Substitutions in a minibinder against a DUF6894 family protein

The target is a DUF6894 family protein from Bradyrhizobium.

Target sequence: MSRYFFSIANGHPFEDDEGTDLPDDTAAWREAVLTVRDIESALQPGGCWTLEVRRDGEIIIRIDIRATTIANL

Starting binder sequence: HIFITIRFFLRGGNPVMQITLFQPIVGVQFTFNFILPLPGGDEDGEEEEVEDENDPSLKFLKKFFEENGEEILELLIDIVMKFAERVLKKLLQ

Predicted starting complex, target first:
């Protein structure tokens, strides 16, 4: 078990001061994707979000997300 | 029906798995860059295509995708479909 911290670095900045205990880095990757799913309603067309995962003070995962539309429908 | 493209490359020495999902009915595209930051990596560095498909610098991300890719894609598809549904509802109102 290691403690992982999840934060959003731009758009709507969020810092995770509490952390989550997870068994390994693979579990942290899955949790990062689940975190994106939990905030998808806040994503806007043309928006950019960066999610960062920290363990031991080091960023071990970064997810850059860009959502675009071509629709003027 | 969602079109999915998956690319593995280096950006400033950091391995990247890029998953692009395109929903053509509404015209919504998501690009997810899953980045493994390594010591000495340059987050703003140039993209480099890897000529050898078995390049050891990409081994972790490729193995991770082989073992977990189906679950990850299902989650990403769900994100894209929910987003596309919201966009469509706004356009029809």
């Amino acid at each position: 078990m290691s403690r992982y911290f999840f934060s959003i670095a731009n758009g709507h900045p969020f810092e995770d001061d509490e952390g989550t205990d997870l068994p390994d880095d693979t579990a942290a990757w899955r949790e990062a994707v689940l975190t994106v799913r939990d905030i998808e309603s806040a994503l806007q067309p043309g928006g950019c979000w960066t999610l960062e995962v920290r363990r031991d003070g080091e960023i071990i995962i970064r997810i850059d997300i860009r959502a675009t539309t071509i629709a003027n429908l | 029906h969602i079109f999915i493209t998956i690319r593995f490359f280096l950006r400033g020495g950091n391995p990247v798995m890029q998953i692009t999902l395109f929903q053509p009915i509404v015209g919504v595209q998501f690009t997810f860059n899953f980045i493994l930051p390594l010591p000495g990596g340059d987050e703003d560095g140039e993209e480099e295509e890897v000529e050898d498909e078995n390049d050891p610098s990409l081994k972790f991300l490729k193995k991770f995708f082989e073992e977990n890719g189906e679950e990850i894609l299902e989650l990403l598809i769900d994100i894209v479909m929910k987003f596309a549904e919201r966009v469509l509802k706004k356009l029809l109102q």

However plausible, all structures and binding effects here are computed, not measured.

Round 1. Does F30→E + F34→M impair binding of the starting binder, our first reference? Binder F30 rests against target L43, I65 and A67, and binder F34 against target W29, V33 and I63.

Result: Yes, predicted binding is severely impaired, and no reliable complex emerges. Placing a charge in a nonpolar patch is a likely cause, though the two substitutions are not separated.

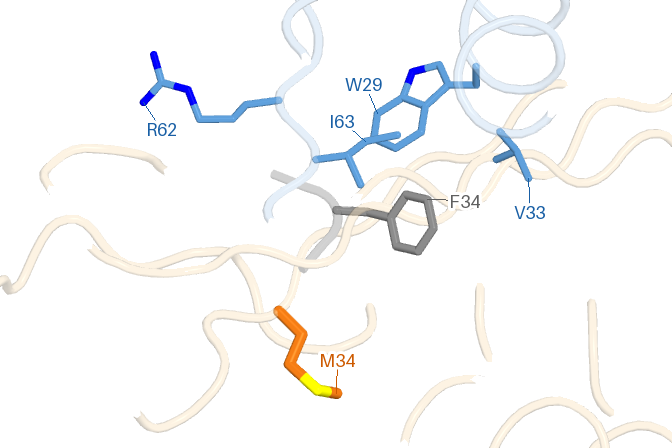
F34→M, overlaid on the earlier pose near target W29, V33, R62 and I63, with the old side chain gray, the new one orange and target residues blue. In every panel, a dashed line is a polar contact in that particular model; a bond that most other predictions lack is treated as absent in the text.

Round 2. If E43→M + L75→E were made, would binding suffer? Binder loop residue E43 forms a salt bridge with target R62, and L75 in the binder's helix touches target V33, L34 and R37.

Result: No, it is predicted to hold steady, and the reference stays. Both positions keep their neighbours. New salt bridges, from binder E75 to target R37 and binder D44 to target R62, may offset the one lost.

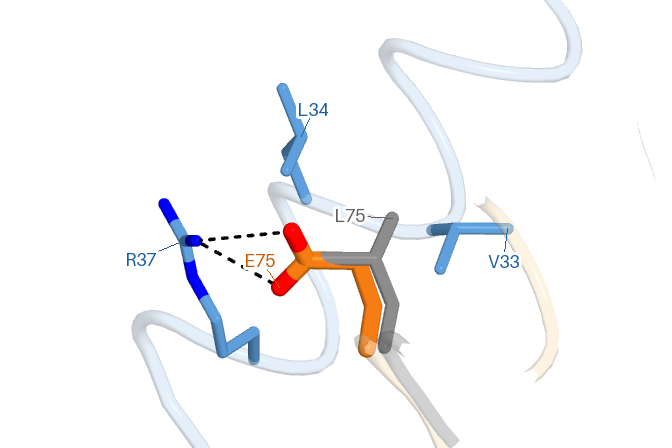
L75→E beside target V33, L34 and R37.

Round 3. Does F30→L + E43→A push affinity up or down? Binder F30 meets target L43, I65 and A67, while binder E43 pairs with target R62.

Result: Up, by prediction, and this becomes the reference. Binder L30 keeps only target A67, position 43 lets go, and binder D78 gains a salt bridge to target R37. Leucine may fit more easily while staying nonpolar, but neither substitution can be credited alone.

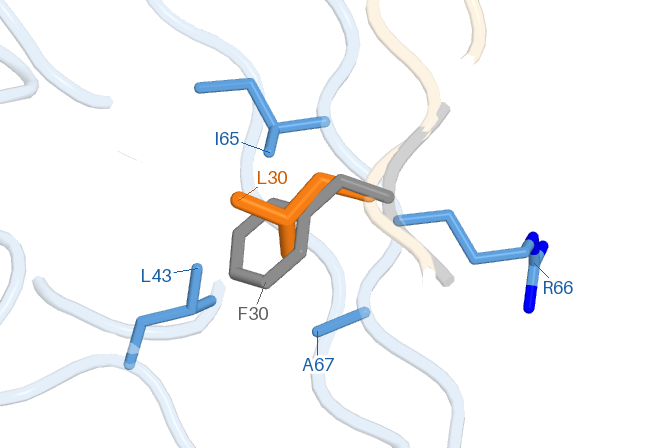
F30→L beside target L43, I65, R66 and A67.

Round 4. Would M17→K + V28→S + T31→V count as affinity maturing? Binder M17 touches target W29, binder V28 grazes target T68 and T69, and binder T31 pairs backbones with target R66.

Result: No, it sharply erodes predicted affinity, leaving no dependable binding mode. Lysine may be a poor substitute for nonpolar methionine beside the tryptophan, although the other changes could contribute.

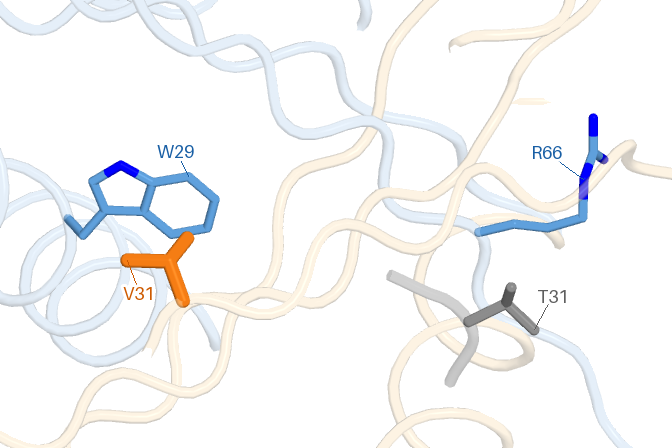
T31→V, overlaid on the earlier pose near target W29 and R66.

Round 5. Does I77→T + M81→Q impair binding? Neither of these binder helix residues has a lasting contact with the target.

Result: No; predicted binding is left intact, and the reference is unchanged. The new side chains also stay clear of the target, which probably explains why their polarity is tolerated.

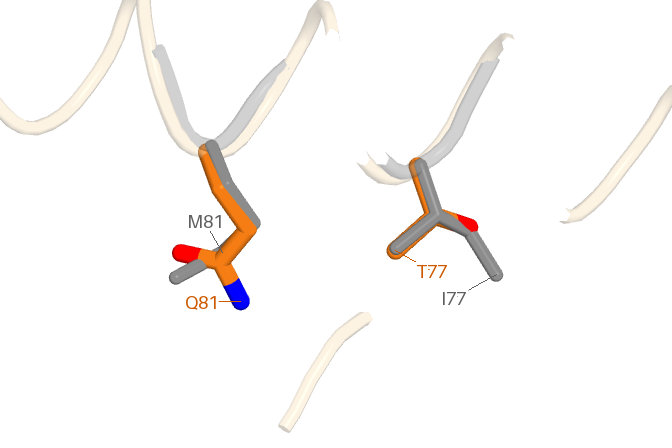
I77→T + M81→Q, with no target residue near enough to draw.

Round 6. If P37→E + I79→L were made, would binding suffer? Binder P37 sits on target I59, I60 and I61, and binder I79 on target V36 and R37.

Result: Yes, modelled binding suffers greatly. Binder E37 takes up a backbone hydrogen bond and a salt bridge with target R62, while binder L79 meets target V36, I39 and E40. The pairing between binder and target strands slips by two residues, perhaps because glutamate prefers the arginine to the isoleucines.

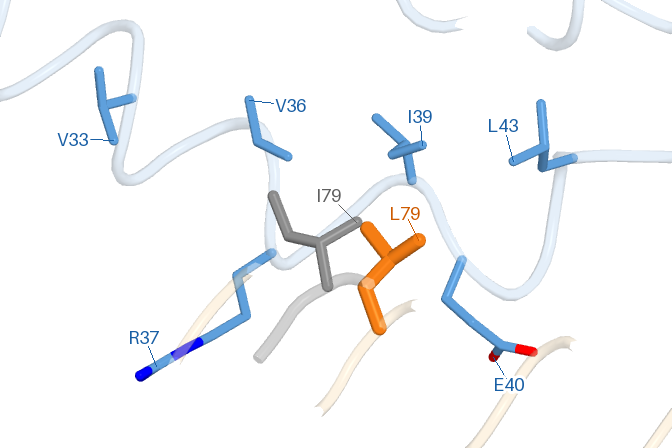
I79→L among target V33, V36, R37, I39, E40 and L43.

Round 7. Which way does V28→S + F32→M move affinity? Binder V28 brushes target T68 and T69, and binder F32 lies against target I65.

Result: Down, in the model. Binder S28 keeps its light touch and M32 reaches target V36 as well as I65, but binder F22 and D78 lose target I70 and R37, respectively. Giving up a rigid ring or a strand-favoring valine may loosen the interface.

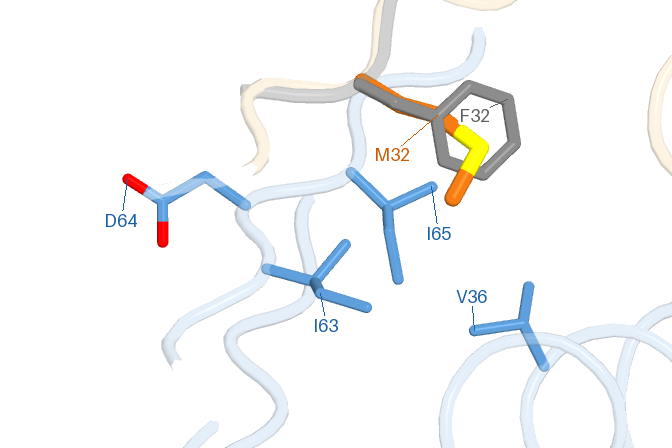
F32→M near target V36, I63, D64 and I65.

Round 8. Is A43→T + K82→R an affinity-maturing change? Binder A43 has no regular partner, and binder K82 lies near the similarly charged target R37.

Result: No, computed affinity stays flat, and neither substitution is kept. Binder T43 skims target R62. Binder R82 leans on target R37 and E40, but the likely charge repulsion remains.

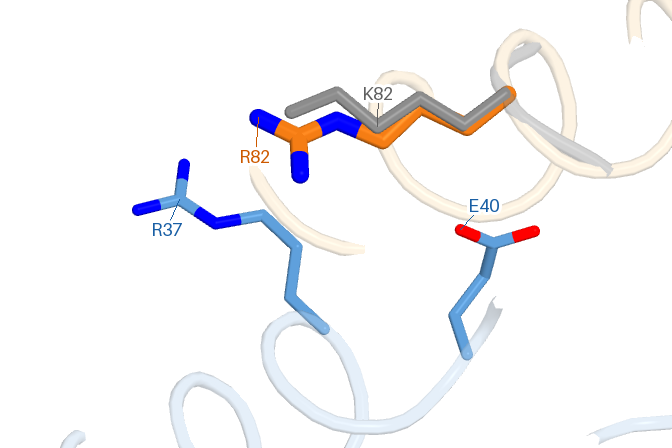
K82→R beside target R37 and E40.

Round 9. Does T31→W + A43→Q + I79→F impair binding? Binder T31 pairs backbones with target R66, binder A43 is unengaged, and binder I79 touches target V36 and R37.

Result: Yes, predicted binding is impaired. Binder W31 adds packing against target R66 and T68, position 43 stays free, and binder F79 meets target V36, E40 and L43. The salt bridge from binder D78 to target R37 disappears, so the added bulk may displace useful contacts.

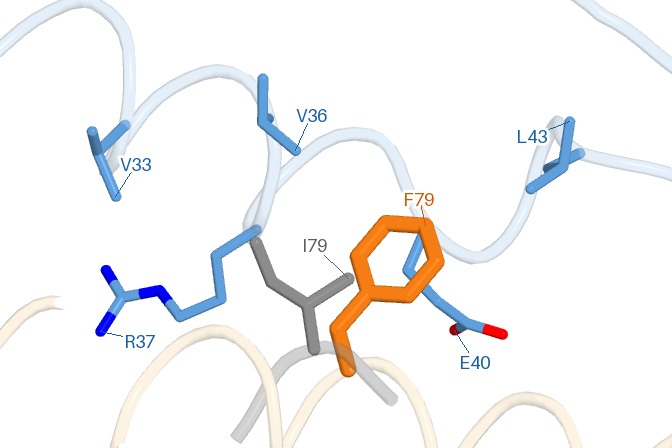
I79→F among target V33, V36, R37, E40 and L43.

Round 10. Would binding suffer with L36→R + E71→L + F83→Q? Binder L36 grazes target I60, binder E71 forms a salt bridge with target R30, and binder F83 covers target L43, Q44, P45 and A67.

Result: Yes, it is predicted to suffer badly. Binder R36 finds no stable partner, binder L71 moves to target V33 and L34, and binder Q83 hydrogen bonds to target E40 and the L43 backbone. The strand pairing slips, possibly because position 83 no longer supplies a nonpolar anchor.

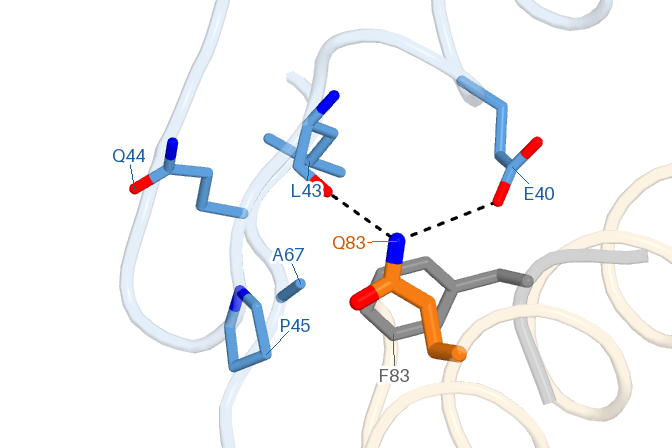
F83→Q near target E40, L43, Q44, P45 and A67.

Round 11. Would you expect F32→Q + A43→K to raise or lower affinity? Binder F32 contacts target I65, while binder A43 makes no consistent contact.

Result: Predicted affinity falls steeply, and the binder cannot be placed reliably. A polar amide probably suits the target's isoleucine much less than a phenyl ring does.

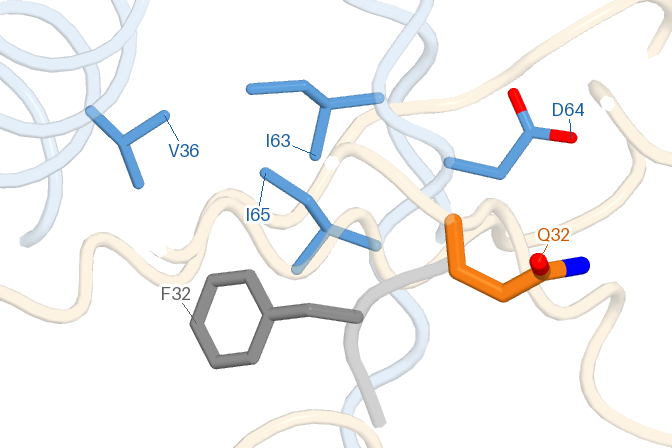
F32→Q, overlaid on the earlier pose near target V36, I63, D64 and I65.

Round 12. Would F32→H + A43→D mature affinity? Again, the binder gives up the phenyl ring on target I65 and an unengaged alanine.

Result: No, it greatly erodes computed affinity, with no trustworthy complex. Since opposite charges at binder position 43 accompany the same outcome, polarity at 32 is the likelier cause.

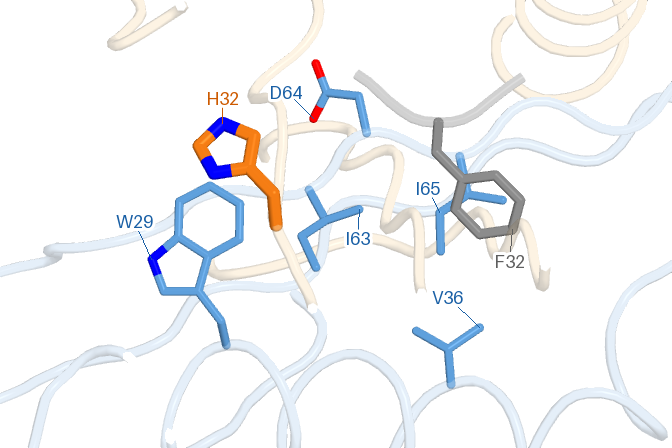
F32→H, overlaid on the earlier pose near target W29, V36, I63, D64 and I65.

Round 13. Does I35→L + N68→Q impair binding? Binder I35 holds target R62 through packing and a backbone hydrogen bond, and binder N68 just reaches target T26.

Result: No; modelled binding is about the same, and the reference stands. Binder L35 preserves both interactions, as expected of a similar side chain, and binder Q68 settles against target T26 without evident benefit.

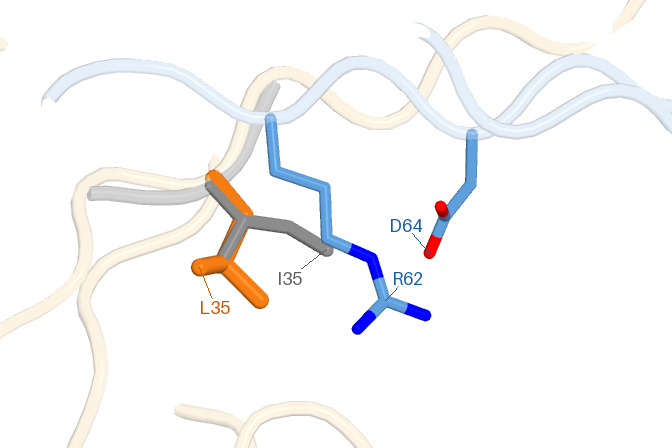
I35→L beside target R62 and D64.

Round 14. If L61→A + L76→F were made, would binding suffer? Binder L61 presses on target W29, and binder L76 lightly touches target V33.

Result: Yes, binding is expected to suffer. Binder A61 no longer reaches the tryptophan. That loss may outweigh the packing of binder F76 on target V33 and the new contacts of binder N68 with target W29 and R30.

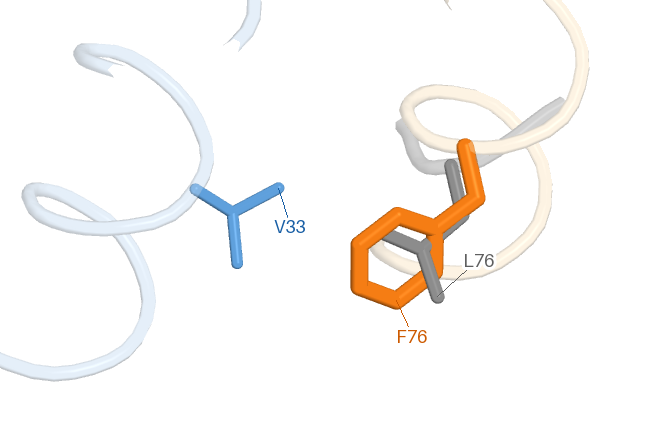
L76→F beside target V33.

Round 15. Does L36→R + V80→L + M81→Q push affinity up or down? Binder L36 brushes target I60, while binder V80 and M81 have no persistent target contacts.

Result: Up, by prediction, making this the new reference. Binder R36 lies against target W29, positions 80 and 81 remain unengaged, and binder L30 and F32 gain target L43 and V36, respectively. A cation–π interaction with the tryptophan could help, but the arginine is never tested alone and did not rescue round 10.

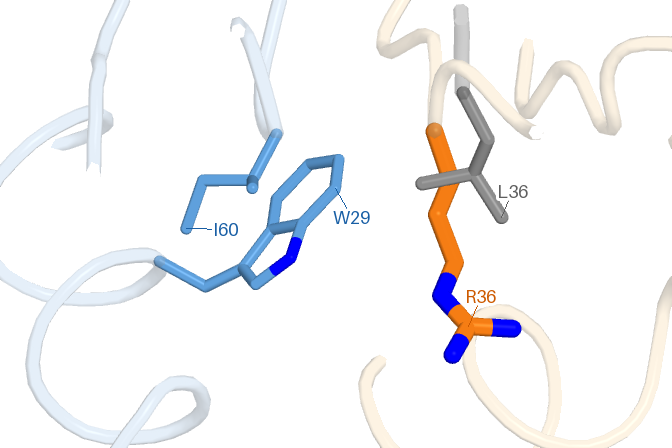
L36→R near target W29 and I60.

Round 16. Would P37→F + L61→F be considered affinity maturing? Binder P37 rests on target I59, I60 and I61, and binder L61 on target W29.

Result: No, predicted affinity erodes heavily. Binder F37 meets target D25, I60 and I61, binder F61 loses the tryptophan, and the strand slips as in round 10. The rings may be too large for the original arrangement.

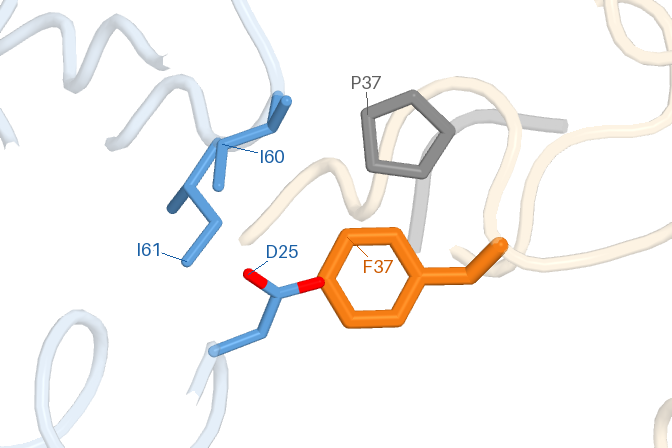
P37→F near target D25, I60 and I61, with the old binder overlaid on the new pose.

Round 17. Does F34→M + P37→A + F60→Y impair binding? Binder F34 touches target W29 and I63, binder P37 spans target I59 to I61, and binder F60 touches target W29.

Result: No; computed binding holds, and the reference is retained. Binder M34 keeps both partners, binder A37 touches target I59 and I60 and pairs backbones with the latter, and binder Y60 hydrogen bonds to target W29. This tolerance of methionine points to F30→E as the likelier trouble in round 1.

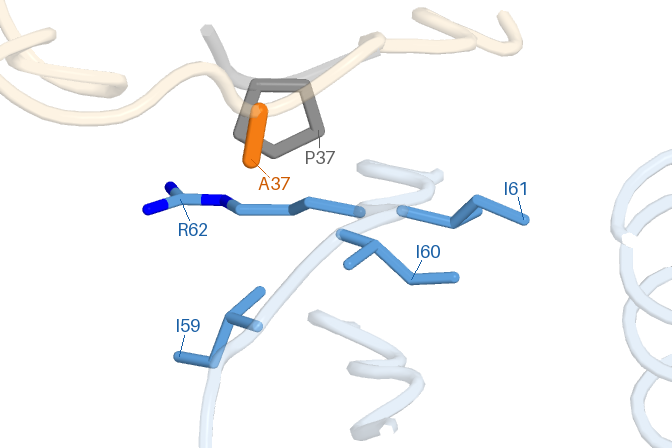
P37→A beside target I59, I60, I61 and R62.

Round 18. Would binding suffer with K82→R + F83→Y? Binder K82 now contacts target E40, and binder F83 covers target L43, Q44, P45 and A67.

Result: Yes, predicted binding suffers. Binder Y83 keeps the same neighbours, while binder R82 touches target E40 and the like-charged R37. As K82→R was tolerated in round 8, the added hydroxyl is suspect, though the contacts give no clear explanation.

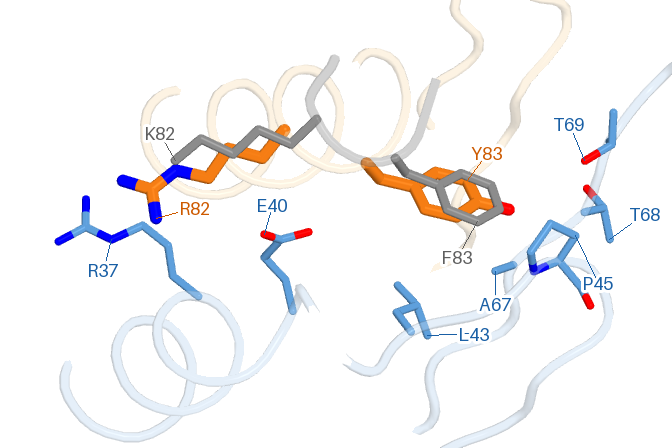
K82→R + F83→Y near target R37, E40, L43, P45 and A67.

Round 19. Which way does F83→L + R86→M push affinity? Binder F83 covers target L43, Q44, P45 and A67. Binder R86 forms a salt bridge with target E40, hydrogen bonds to the target backbone at E40 and L43, and touches target S41.

Result: Up, in the model, and both substitutions are kept. Binder L83 retains target L43, Q44 and P45, and binder M86 rests on target L43. Binder N68 gains a hydrogen bond to target R30, and binder D78 a salt bridge to target R37. Snugger nonpolar packing may repay the lost polar bonds, though neither substitution is isolated.

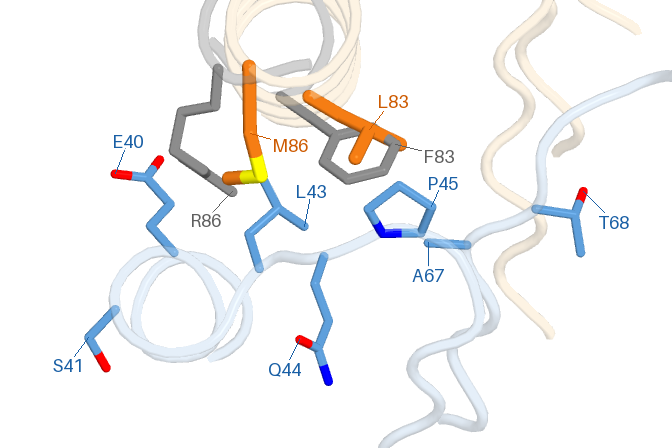
F83→L + R86→M near target E40, S41, L43, Q44, P45 and A67.

The best design carries F30→L + L36→R + E43→A + V80→L + M81→Q + F83→L + R86→M. It is predicted to bind far better than the start, through a confidently modelled interface.

Final binder sequence: HIFITIRFFLRGGNPVMQITLFQPIVGVQLTFNFIRPLPGGDADGEEEEVEDENDPSLKFLKKFFEENGEEILELLIDILQKLAEMVLKKLLQ

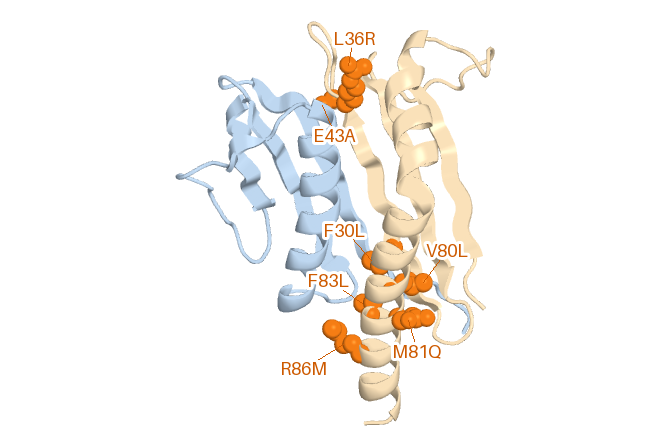
The final complex, with the target pale blue, the binder pale orange and side chains that differ from the start as orange spheres.

The predictions favor a binder strand whose residues 27, 29, 31, 33 and 35 pair backbones with target I70, T68, R66, D64 and R62. Its intervening side chains do best when nonpolar: leucine at 30 by target A67, phenylalanine at 32 by target V36 and I65, and phenylalanine or methionine at 34 by target W29 and I63. Binder position 37 suits a compact proline or alanine.

They also favor surrounding target W29 with binder F60, L61 and F64, possibly helped by arginine at 36. Along the binder helix, I79, L83 and M86 provide moderately sized nonpolar cover around target L43, while binder positions 77 and 81 tolerate polarity. Judging from combined substitutions, the things to avoid in the binder are charge or polarity at 30 and 32, charge or bulk at 37, alanine or phenylalanine at 61, replacing I79, and polar groups at 83.